Interviewer: What surface does this nanobody cover on its target, the 7,8-dihydroneopterin aldolase from Bacteroidota?

Designer: It covers a largely hydrophobic, proline-containing loop and the neighboring helices, which carry several charged side chains. The structures and the effects on binding all come from a model's predictions, with nothing measured.

Interviewer: Both chains are numbered sequentially, with no antibody scheme.

The target is: MLTVHLEDLVFHAHHGVYSGESAVGNSFQVSLSVSYDEENIKLNDLQNVINYEELYNIVKKRMAIPMPLLEEVAESIIRKIRHEYAKIKKVSITILKLNAPIEGIHGKVGITLTKKFD

The starting nanobody is: QVQLVESGGGLVQAGGSLRLSCTASGRTSSIKGLAWFRQAPGKEREFLATVYPKGDRIYYMDSVKGRFTISRDKGKNTVYLQMDSLKPEDTAVYYCTAMLDYGLWFDYWGQGTQVTVSS

How does it sit?

Designer: Its framework residues Phe37 and Phe47 rest on the target's Ile65. CDR2 lies along the target loop from Pro66 to Pro68, and CDR3 reaches the helix bearing Arg79 and Lys80. Each mutant is compared with the parent sequence, meaning the best design so far.

Interviewer: What happens with aspartate in place of Tyr52, in CDR2, and arginine in place of Tyr102, in CDR3?

Designer: The mutant is predicted to impair binding. In the parent, Tyr52 lies against the target's Pro66 and Met67 and hydrogen bonds to the Pro66 backbone, while Tyr102 makes a backbone-to-backbone bond with the target's Lys80. The model cannot place the mutant reliably. Aspartate may suit that nonpolar loop poorly, but either edit could be responsible.

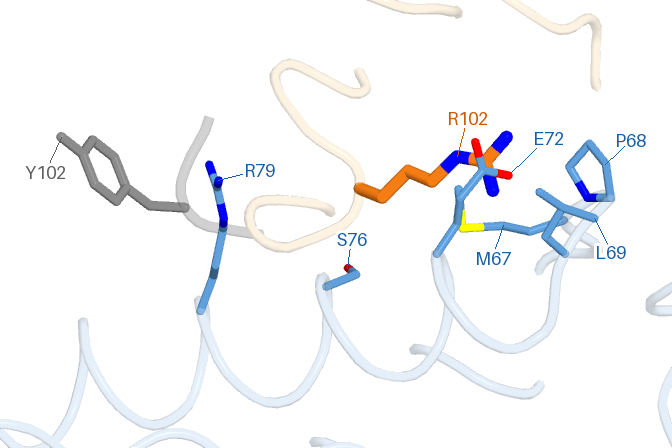
Arginine in place of Tyr102, overlaid on the parent's pose near the target's Glu72, Ser76 and Arg79, with the old side chain gray, the new one orange and target residues blue. The close-ups each come from a single predicted structure, whose polar contacts are dashed; the discussion ignores those that don't recur across predictions.

Interviewer: And phenylalanine in place of both Tyr52 and Tyr102, with tyrosine in place of CDR3's Asp107?

Designer: That is strongly disfavored by the calculation. Both rings lose their hydroxyls, and position 107 loses the charge that pairs with the target's Lys80. No dependable pose emerges, so the blame cannot be divided.

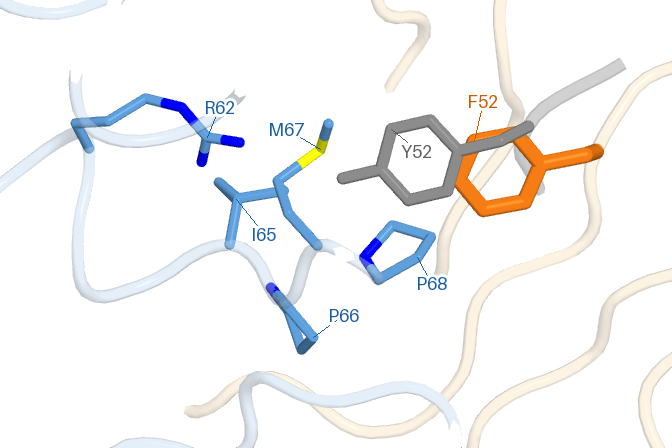
Phenylalanine in place of Tyr52, with the target's Ile65, Pro66, Met67 and Pro68.

Interviewer: What about arginine in place of Tyr52 and tryptophan in place of Tyr102?

Designer: The predicted effect is negative, and the pose is again uncertain. A flexible cation may replace a ring poorly against the target's Pro66 and Met67, or tryptophan may be too bulky near Lys80.

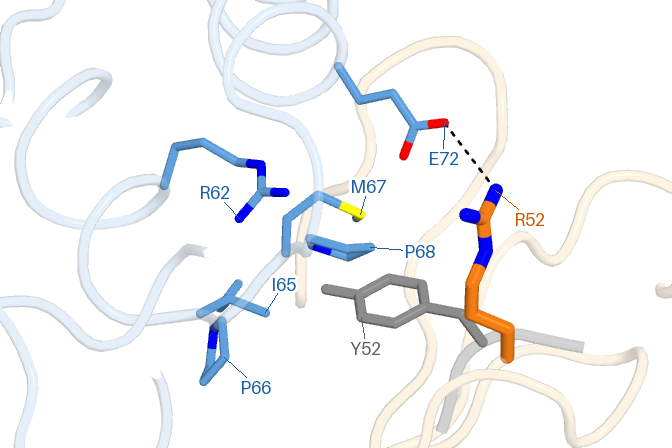
Arginine in place of Tyr52, with the target's Pro66, Met67, Pro68 and Glu72.

Interviewer: How does threonine fare in place of Arg57, in CDR2?

Designer: It is predicted to be tolerated, with no real gain, so the parent stays. Arg57 touches the target's Pro68 and forms a salt bridge with Glu72. Threonine keeps only the Pro68 contact, while the binder's Trp105 gains one with the target's Ser76. That salt bridge appears dispensable.

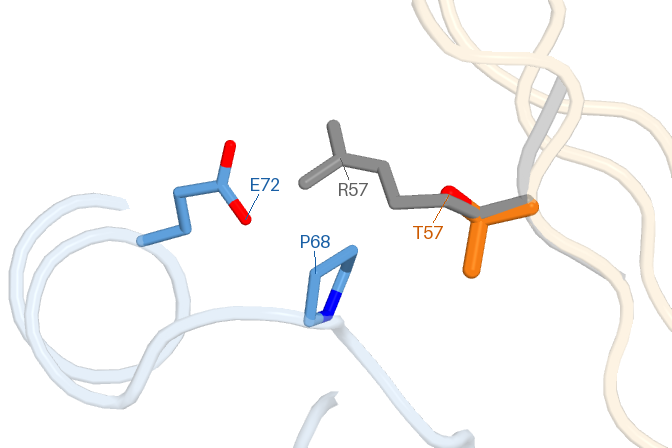
Threonine in place of Arg57, with the target's Pro68 and Glu72.

Interviewer: Take phenylalanine in place of both Tyr52 and Tyr59, in CDR2, plus isoleucine in place of CDR3's Phe106.

Designer: This mutant is less likely to bind, by the model. Tyr59 normally covers the target's Ser22, Pro66 and Pro68, and Phe106 lies against Lys61 and Ile65. Two hydroxyls and a ring disappear together, and without a trustworthy pose no single loss stands out.

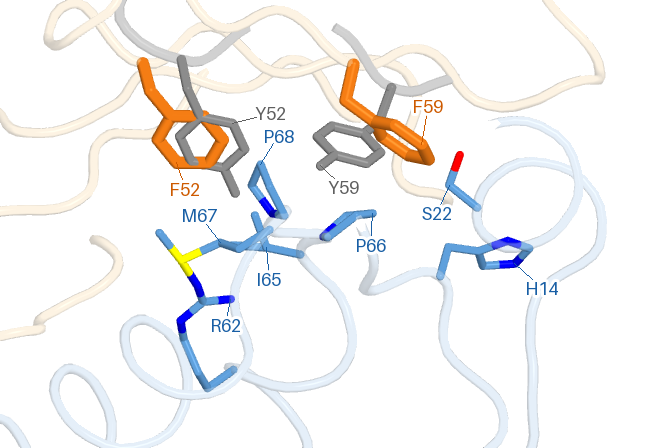
Phenylalanine in place of Tyr59 and Tyr52, with the target's Ser22, Pro66, Met67 and Pro68.

Interviewer: What does leucine do in place of Asp101, in CDR3?

Designer: It is predicted to be damaging. Asp101 only grazes the target's Arg79, and the mutant has no reliable pose, so the contacts explain little. Aspartate might shape the loop or offset the nearby positive charge.

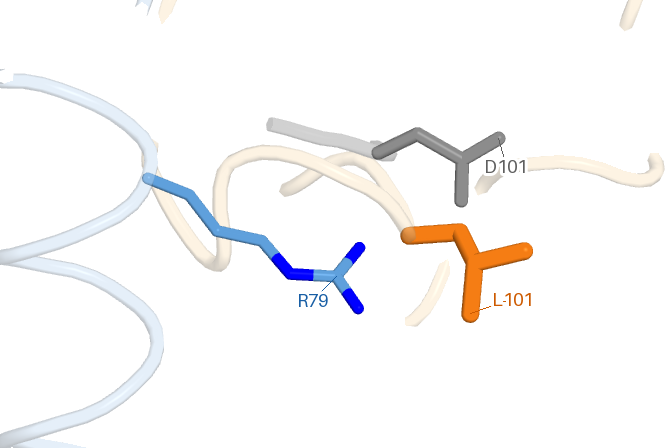
Leucine in place of Asp101, overlaid on the parent's pose beside the target's Arg79.

Interviewer: And lysine in place of Arg57?

Designer: The predicted effect is neutral, and the edit is not kept. Lysine retains the target's Pro68 and trades the Glu72 salt bridge for a hydrogen bond to the Val17 backbone. In CDR3, Asp101 pairs with the target's Arg79 and Tyr102 reaches Met67 and Ser76, while Leu104 leaves the target's His83 and Asp107 leaves Lys80. These exchanges seem to cancel.

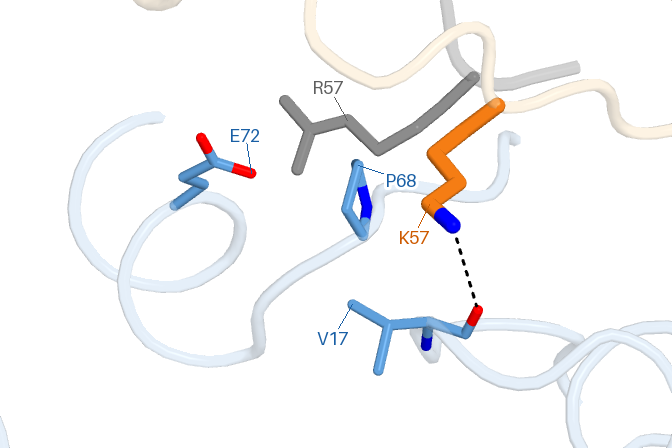
Lysine in place of Arg57, with the target's Val17, Pro68 and Glu72.

Interviewer: What about glutamate in place of Tyr59?

Designer: The calculation disfavors it and finds no convincing pose. Tyrosine offers a flat face to the target's Pro66 and Pro68, and prolines stack well on aromatic rings. Glutamate probably loses that packing and brings a charge that is costly to bury.

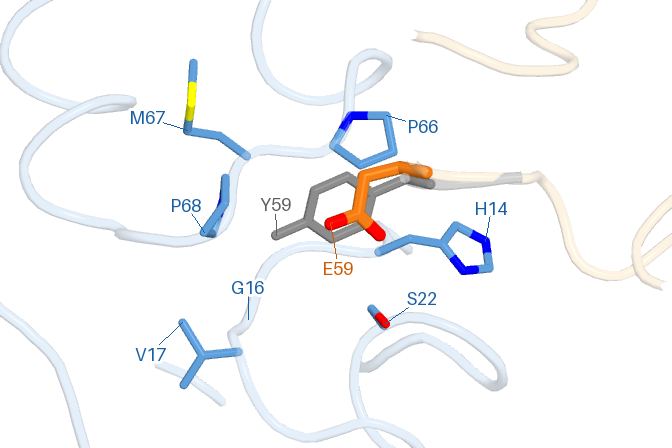
Glutamate in place of Tyr59, with the target's Ser22, Pro66 and Pro68.

Interviewer: How about lysine in place of Phe106?

Designer: Binding is predicted to be impaired, with the pose left unresolved. Phenylalanine covers the target's Ile65 and touches Lys61. Lysine would presumably give up hydrophobic packing while setting one positive charge beside another.

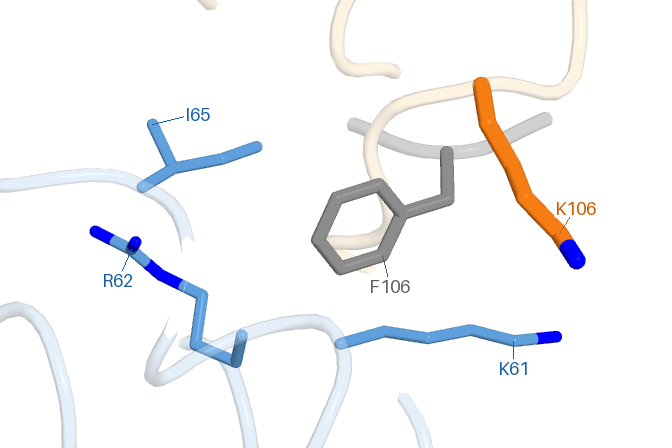
Lysine in place of Phe106, with the target's Lys61, Arg62 and Ile65.

Interviewer: And serine in place of Tyr102?

Designer: It is predicted to improve binding greatly, and this mutant becomes the parent sequence. The backbone hydrogen bond at 102 moves from the target's Lys80 to Arg79. The binder's Leu104 shifts from His83 onto Glu75 and Ser76, and its Lys32, previously near the like-charged Arg79, now pairs with the target's Glu72. The binder's Asp107 loses its salt bridge. I infer that a small side chain lets CDR3 settle differently along the helix.

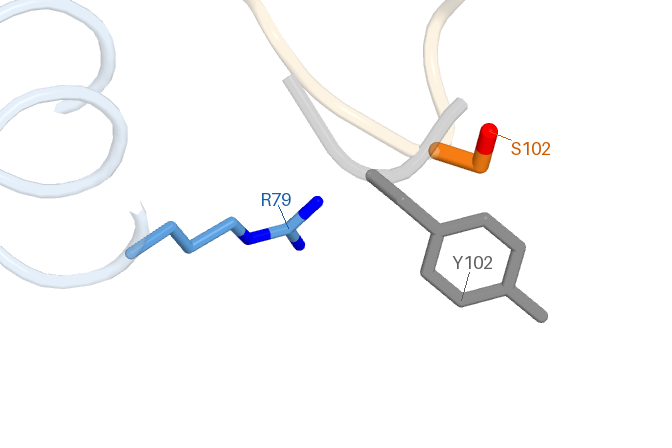
Serine in place of Tyr102, with the two binders superimposed beside the target's Arg79.

Interviewer: From there, what about glycine in place of Tyr52 and phenylalanine in place of CDR3's Leu104?

Designer: The predicted effect is strongly negative. Tyr52 now spans the target's Pro66, Met67 and Pro68, and Leu104 lies on Glu75, Ser76 and Arg79. Glycine would strip away the loop packing, a plausible cause, but the pose is unreliable and phenylalanine may contribute.

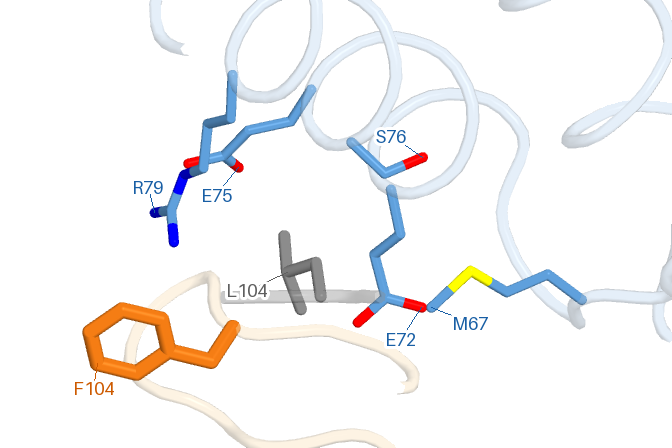
Phenylalanine in place of Leu104, overlaid on the parent's pose near the target's Glu75, Ser76 and Arg79.

Interviewer: What comes of tyrosine in place of Lys32, in CDR1, with lysine in place of Arg57?

Designer: The pair is predicted to be advantageous, and both edits carry forward. Tyr32 keeps the packing on the target's Met67 and Glu72, replacing the salt bridge with a hydrogen bond to Glu72. Lys57 retains Pro68 but gives up arginine's contacts with the target's Gly16 and Val17. The binder's Leu104 leaves Arg79 and gains a backbone bond to Ser76. Lysine alone is neutral in the starting design, which hints at tyrosine as the cause, but the background differs.

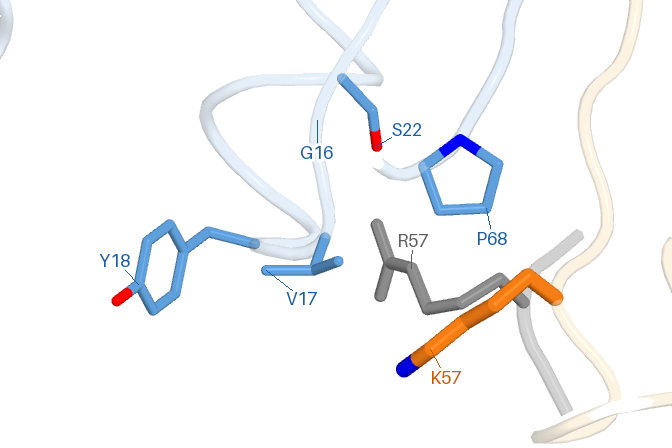
Lysine in place of Arg57, with the target's Gly16, Val17 and Pro68.

Interviewer: Consider serine in place of Lys57, aspartate in place of CDR3's Gly103 and proline in place of Leu104.

Designer: The model finds that mutant much less likely to bind. Ser57 still touches the target's Pro68, and Asp103 only brushes Arg79. Pro104 keeps Ser76, loses Glu75 and switches its backbone bond from Ser76 to Arg62, while the binder's Trp105 bonds to the Ser76 backbone. These modest changes hardly explain the drop, though losing glycine and adding proline could strain the loop.

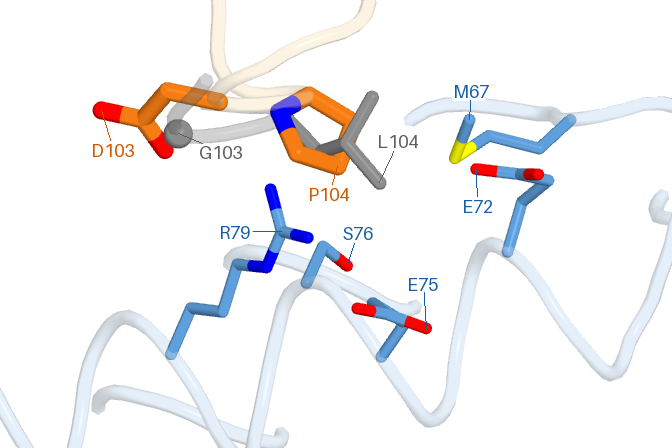
Proline in place of Leu104 and aspartate in place of Gly103, with the target's Glu75, Ser76 and Arg79.

Interviewer: And phenylalanine in place of Tyr32 with tryptophan in place of Tyr59?

Designer: They are predicted to be highly damaging, and no credible pose results. In this parent, Tyr32 hydrogen bonds to the target's Glu72 and Tyr59 to the Gly16 backbone. Phenylalanine cannot make the first bond, and tryptophan may crowd the site of the second. Either could matter.

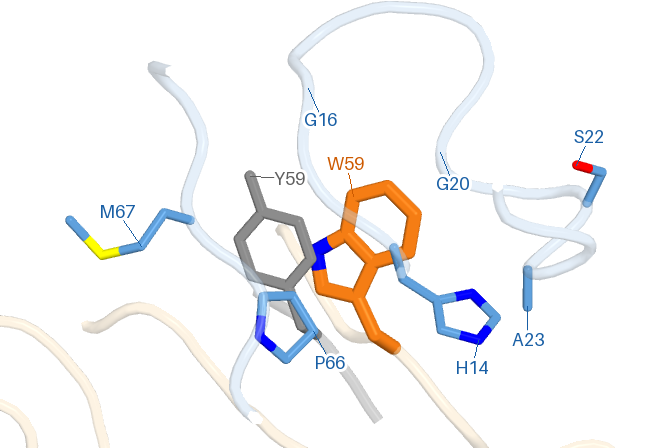
Tryptophan in place of Tyr59, with the target's Gly16, Ser22, Pro66 and Met67.

Interviewer: What about arginine in place of CDR2's Gly55, asparagine in place of Gly103 and tyrosine in place of Leu104?

Designer: The calculation favors this mutant, making it the parent sequence. Where glycine has no steady contact, Arg55 lies along the target's Pro68 and Leu69 and forms a salt bridge with Glu72. Asn103 stays marginal. Tyr104 extends leucine's packing to the target's Met67 and Glu72, and its backbone bonds to Arg62 instead of Ser76. The binder's Trp105 gains a bond to the Ser76 backbone, while Asp101 loses one to Arg79. The three edits share the credit.

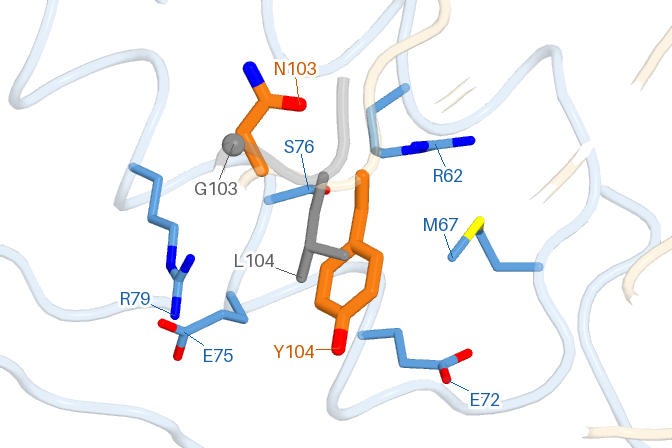
Tyrosine in place of Leu104 and asparagine in place of Gly103, with the target's Arg62, Met67, Glu72, Glu75 and Ser76.

Interviewer: How does isoleucine do in place of Tyr52?

Designer: It is predicted to impair binding. Isoleucine keeps the target's Pro68 but loses Pro66, Met67 and the hydrogen bond to the Pro66 backbone. The binder's Tyr32 picks up Met67, apparently without compensating. With this edit isolated, it seems that hydrophobicity cannot replace tyrosine's reach and hydroxyl.

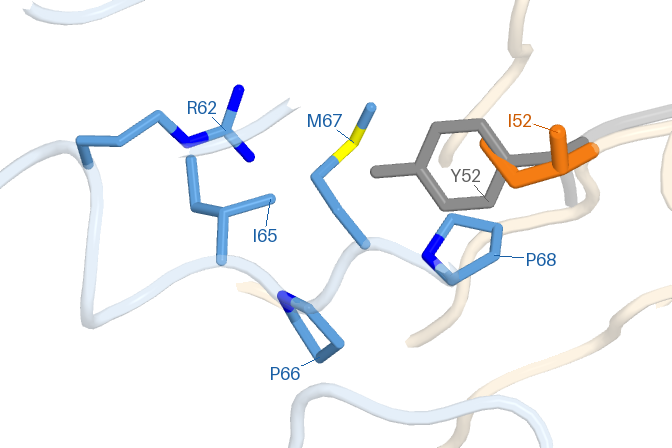
Isoleucine in place of Tyr52, with the target's Pro66, Met67 and Pro68.

Interviewer: And histidine in place of Tyr32 with serine in place of Asn103?

Designer: They are predicted to be tolerated but no better, so neither is kept. Histidine preserves the hydrogen bond to the target's Glu72, though not the packing. Serine, like asparagine, hardly meets Ser76 and Arg79, and the binder's Asp101 regains its backbone bond to Arg79. A hydrogen bond donor may be what counts at 32.

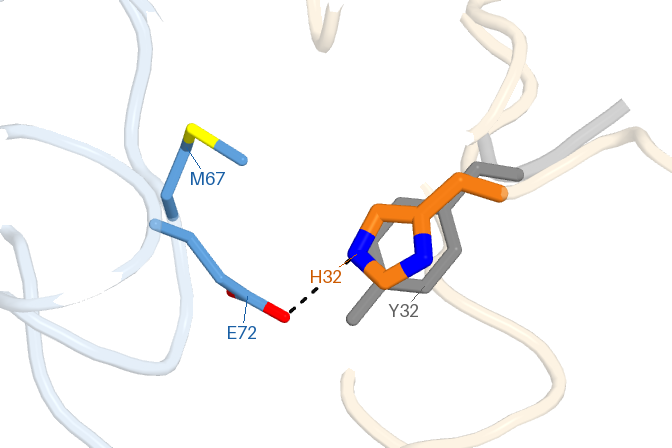
Histidine in place of Tyr32, with the target's Met67 and Glu72.

Interviewer: What about aspartate in place of Trp105, in CDR3, and isoleucine in place of Phe106?

Designer: The predicted effect is large and negative. Trp105 nestles among the target's Ile58, Lys61, Arg62, Ser76 and Lys80 and bonds to the Ser76 backbone. Aspartate exchanges all that for a salt bridge with Lys80, while the binder's Tyr104 adds a backbone bond to Ser76. Ile106 still touches the target's Ile65, so losing the indole is the likelier cause, though it is not isolated.

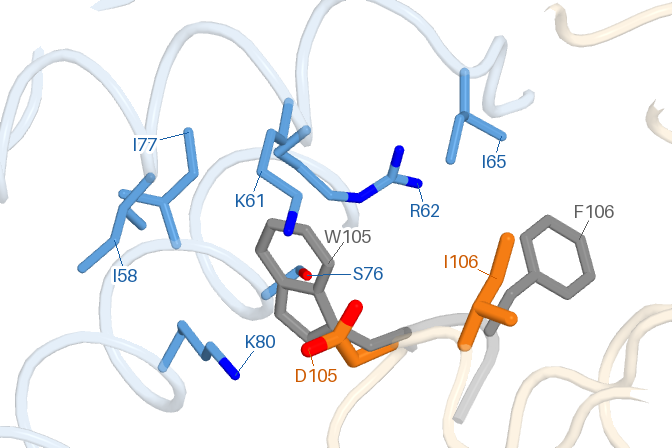
Aspartate in place of Trp105 and isoleucine in place of Phe106, with the target's Ile58, Lys61, Arg62, Ile65, Ser76 and Lys80.

Interviewer: And glycine in place of Tyr104?

Designer: Predicted binding is essentially unchanged, and the parent stays. Glycine loses the packing on the target's Met67, Glu72, Glu75 and Ser76 but keeps the backbone bond to Arg62. The binder's Tyr32 takes up Met67, its framework Lys65 bonds to the target's Ala23 backbone, and Ser102 loses its bond to Arg79. The ring appears optional, which suggests that Arg55 matters more to the earlier gain.

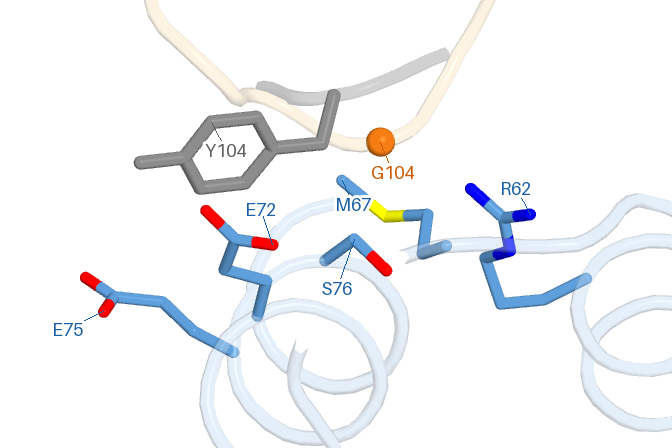
Glycine in place of Tyr104, with the target's Arg62, Met67, Glu72, Glu75 and Ser76.

Interviewer: Which design comes out best overall?

Designer: The one carrying Tyr32, Arg55, Lys57, Ser102, Asn103 and Tyr104. It is predicted to bind far better than the start, with moderate confidence in its interface.

Its sequence is: QVQLVESGGGLVQAGGSLRLSCTASGRTSSIYGLAWFRQAPGKEREFLATVYPKRDKIYYMDSVKGRFTISRDKGKNTVYLQMDSLKPEDTAVYYCTAMLDSNYWFDYWGQGTQVTVSS

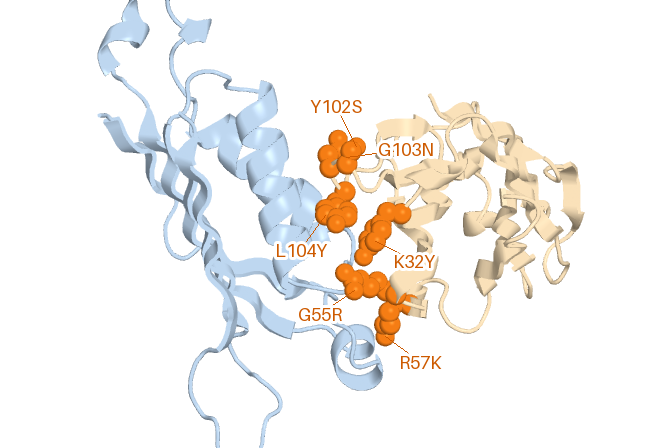
The whole final complex, with the target pale blue, the binder pale orange and side chains that differ from the start as orange spheres.

Interviewer: What does this target want from a binder?

Designer: The predictions favor aromatic cover for the target loop from Ile65 to Pro68. The binder's Phe37, Phe47 and Phe106 meet Ile65, while Tyr52 and Tyr59 cover the prolines and Met67 and hydrogen bond to the target's backbone. Between the helices, the model favors tryptophan at binder position 105, against the target's Ile58 and the nonpolar stems of its basic side chains. The target's Glu72 is well served by a hydrogen bond donor at binder position 32 and, probably, arginine at 55. Small serine at 102 gives the clearest single predicted gain, while 57, 103 and 104 accept some variety.

The predictions argue against glutamate at 59, lysine at 106, leucine at 101 and isoleucine at 52. Proline at 104 and aspartate at 103 or 105 are suspect, though seen only in combination. Above all, they disfavor trading a well-packed ring at the heart of the interface for a charge, even one that gains a salt bridge.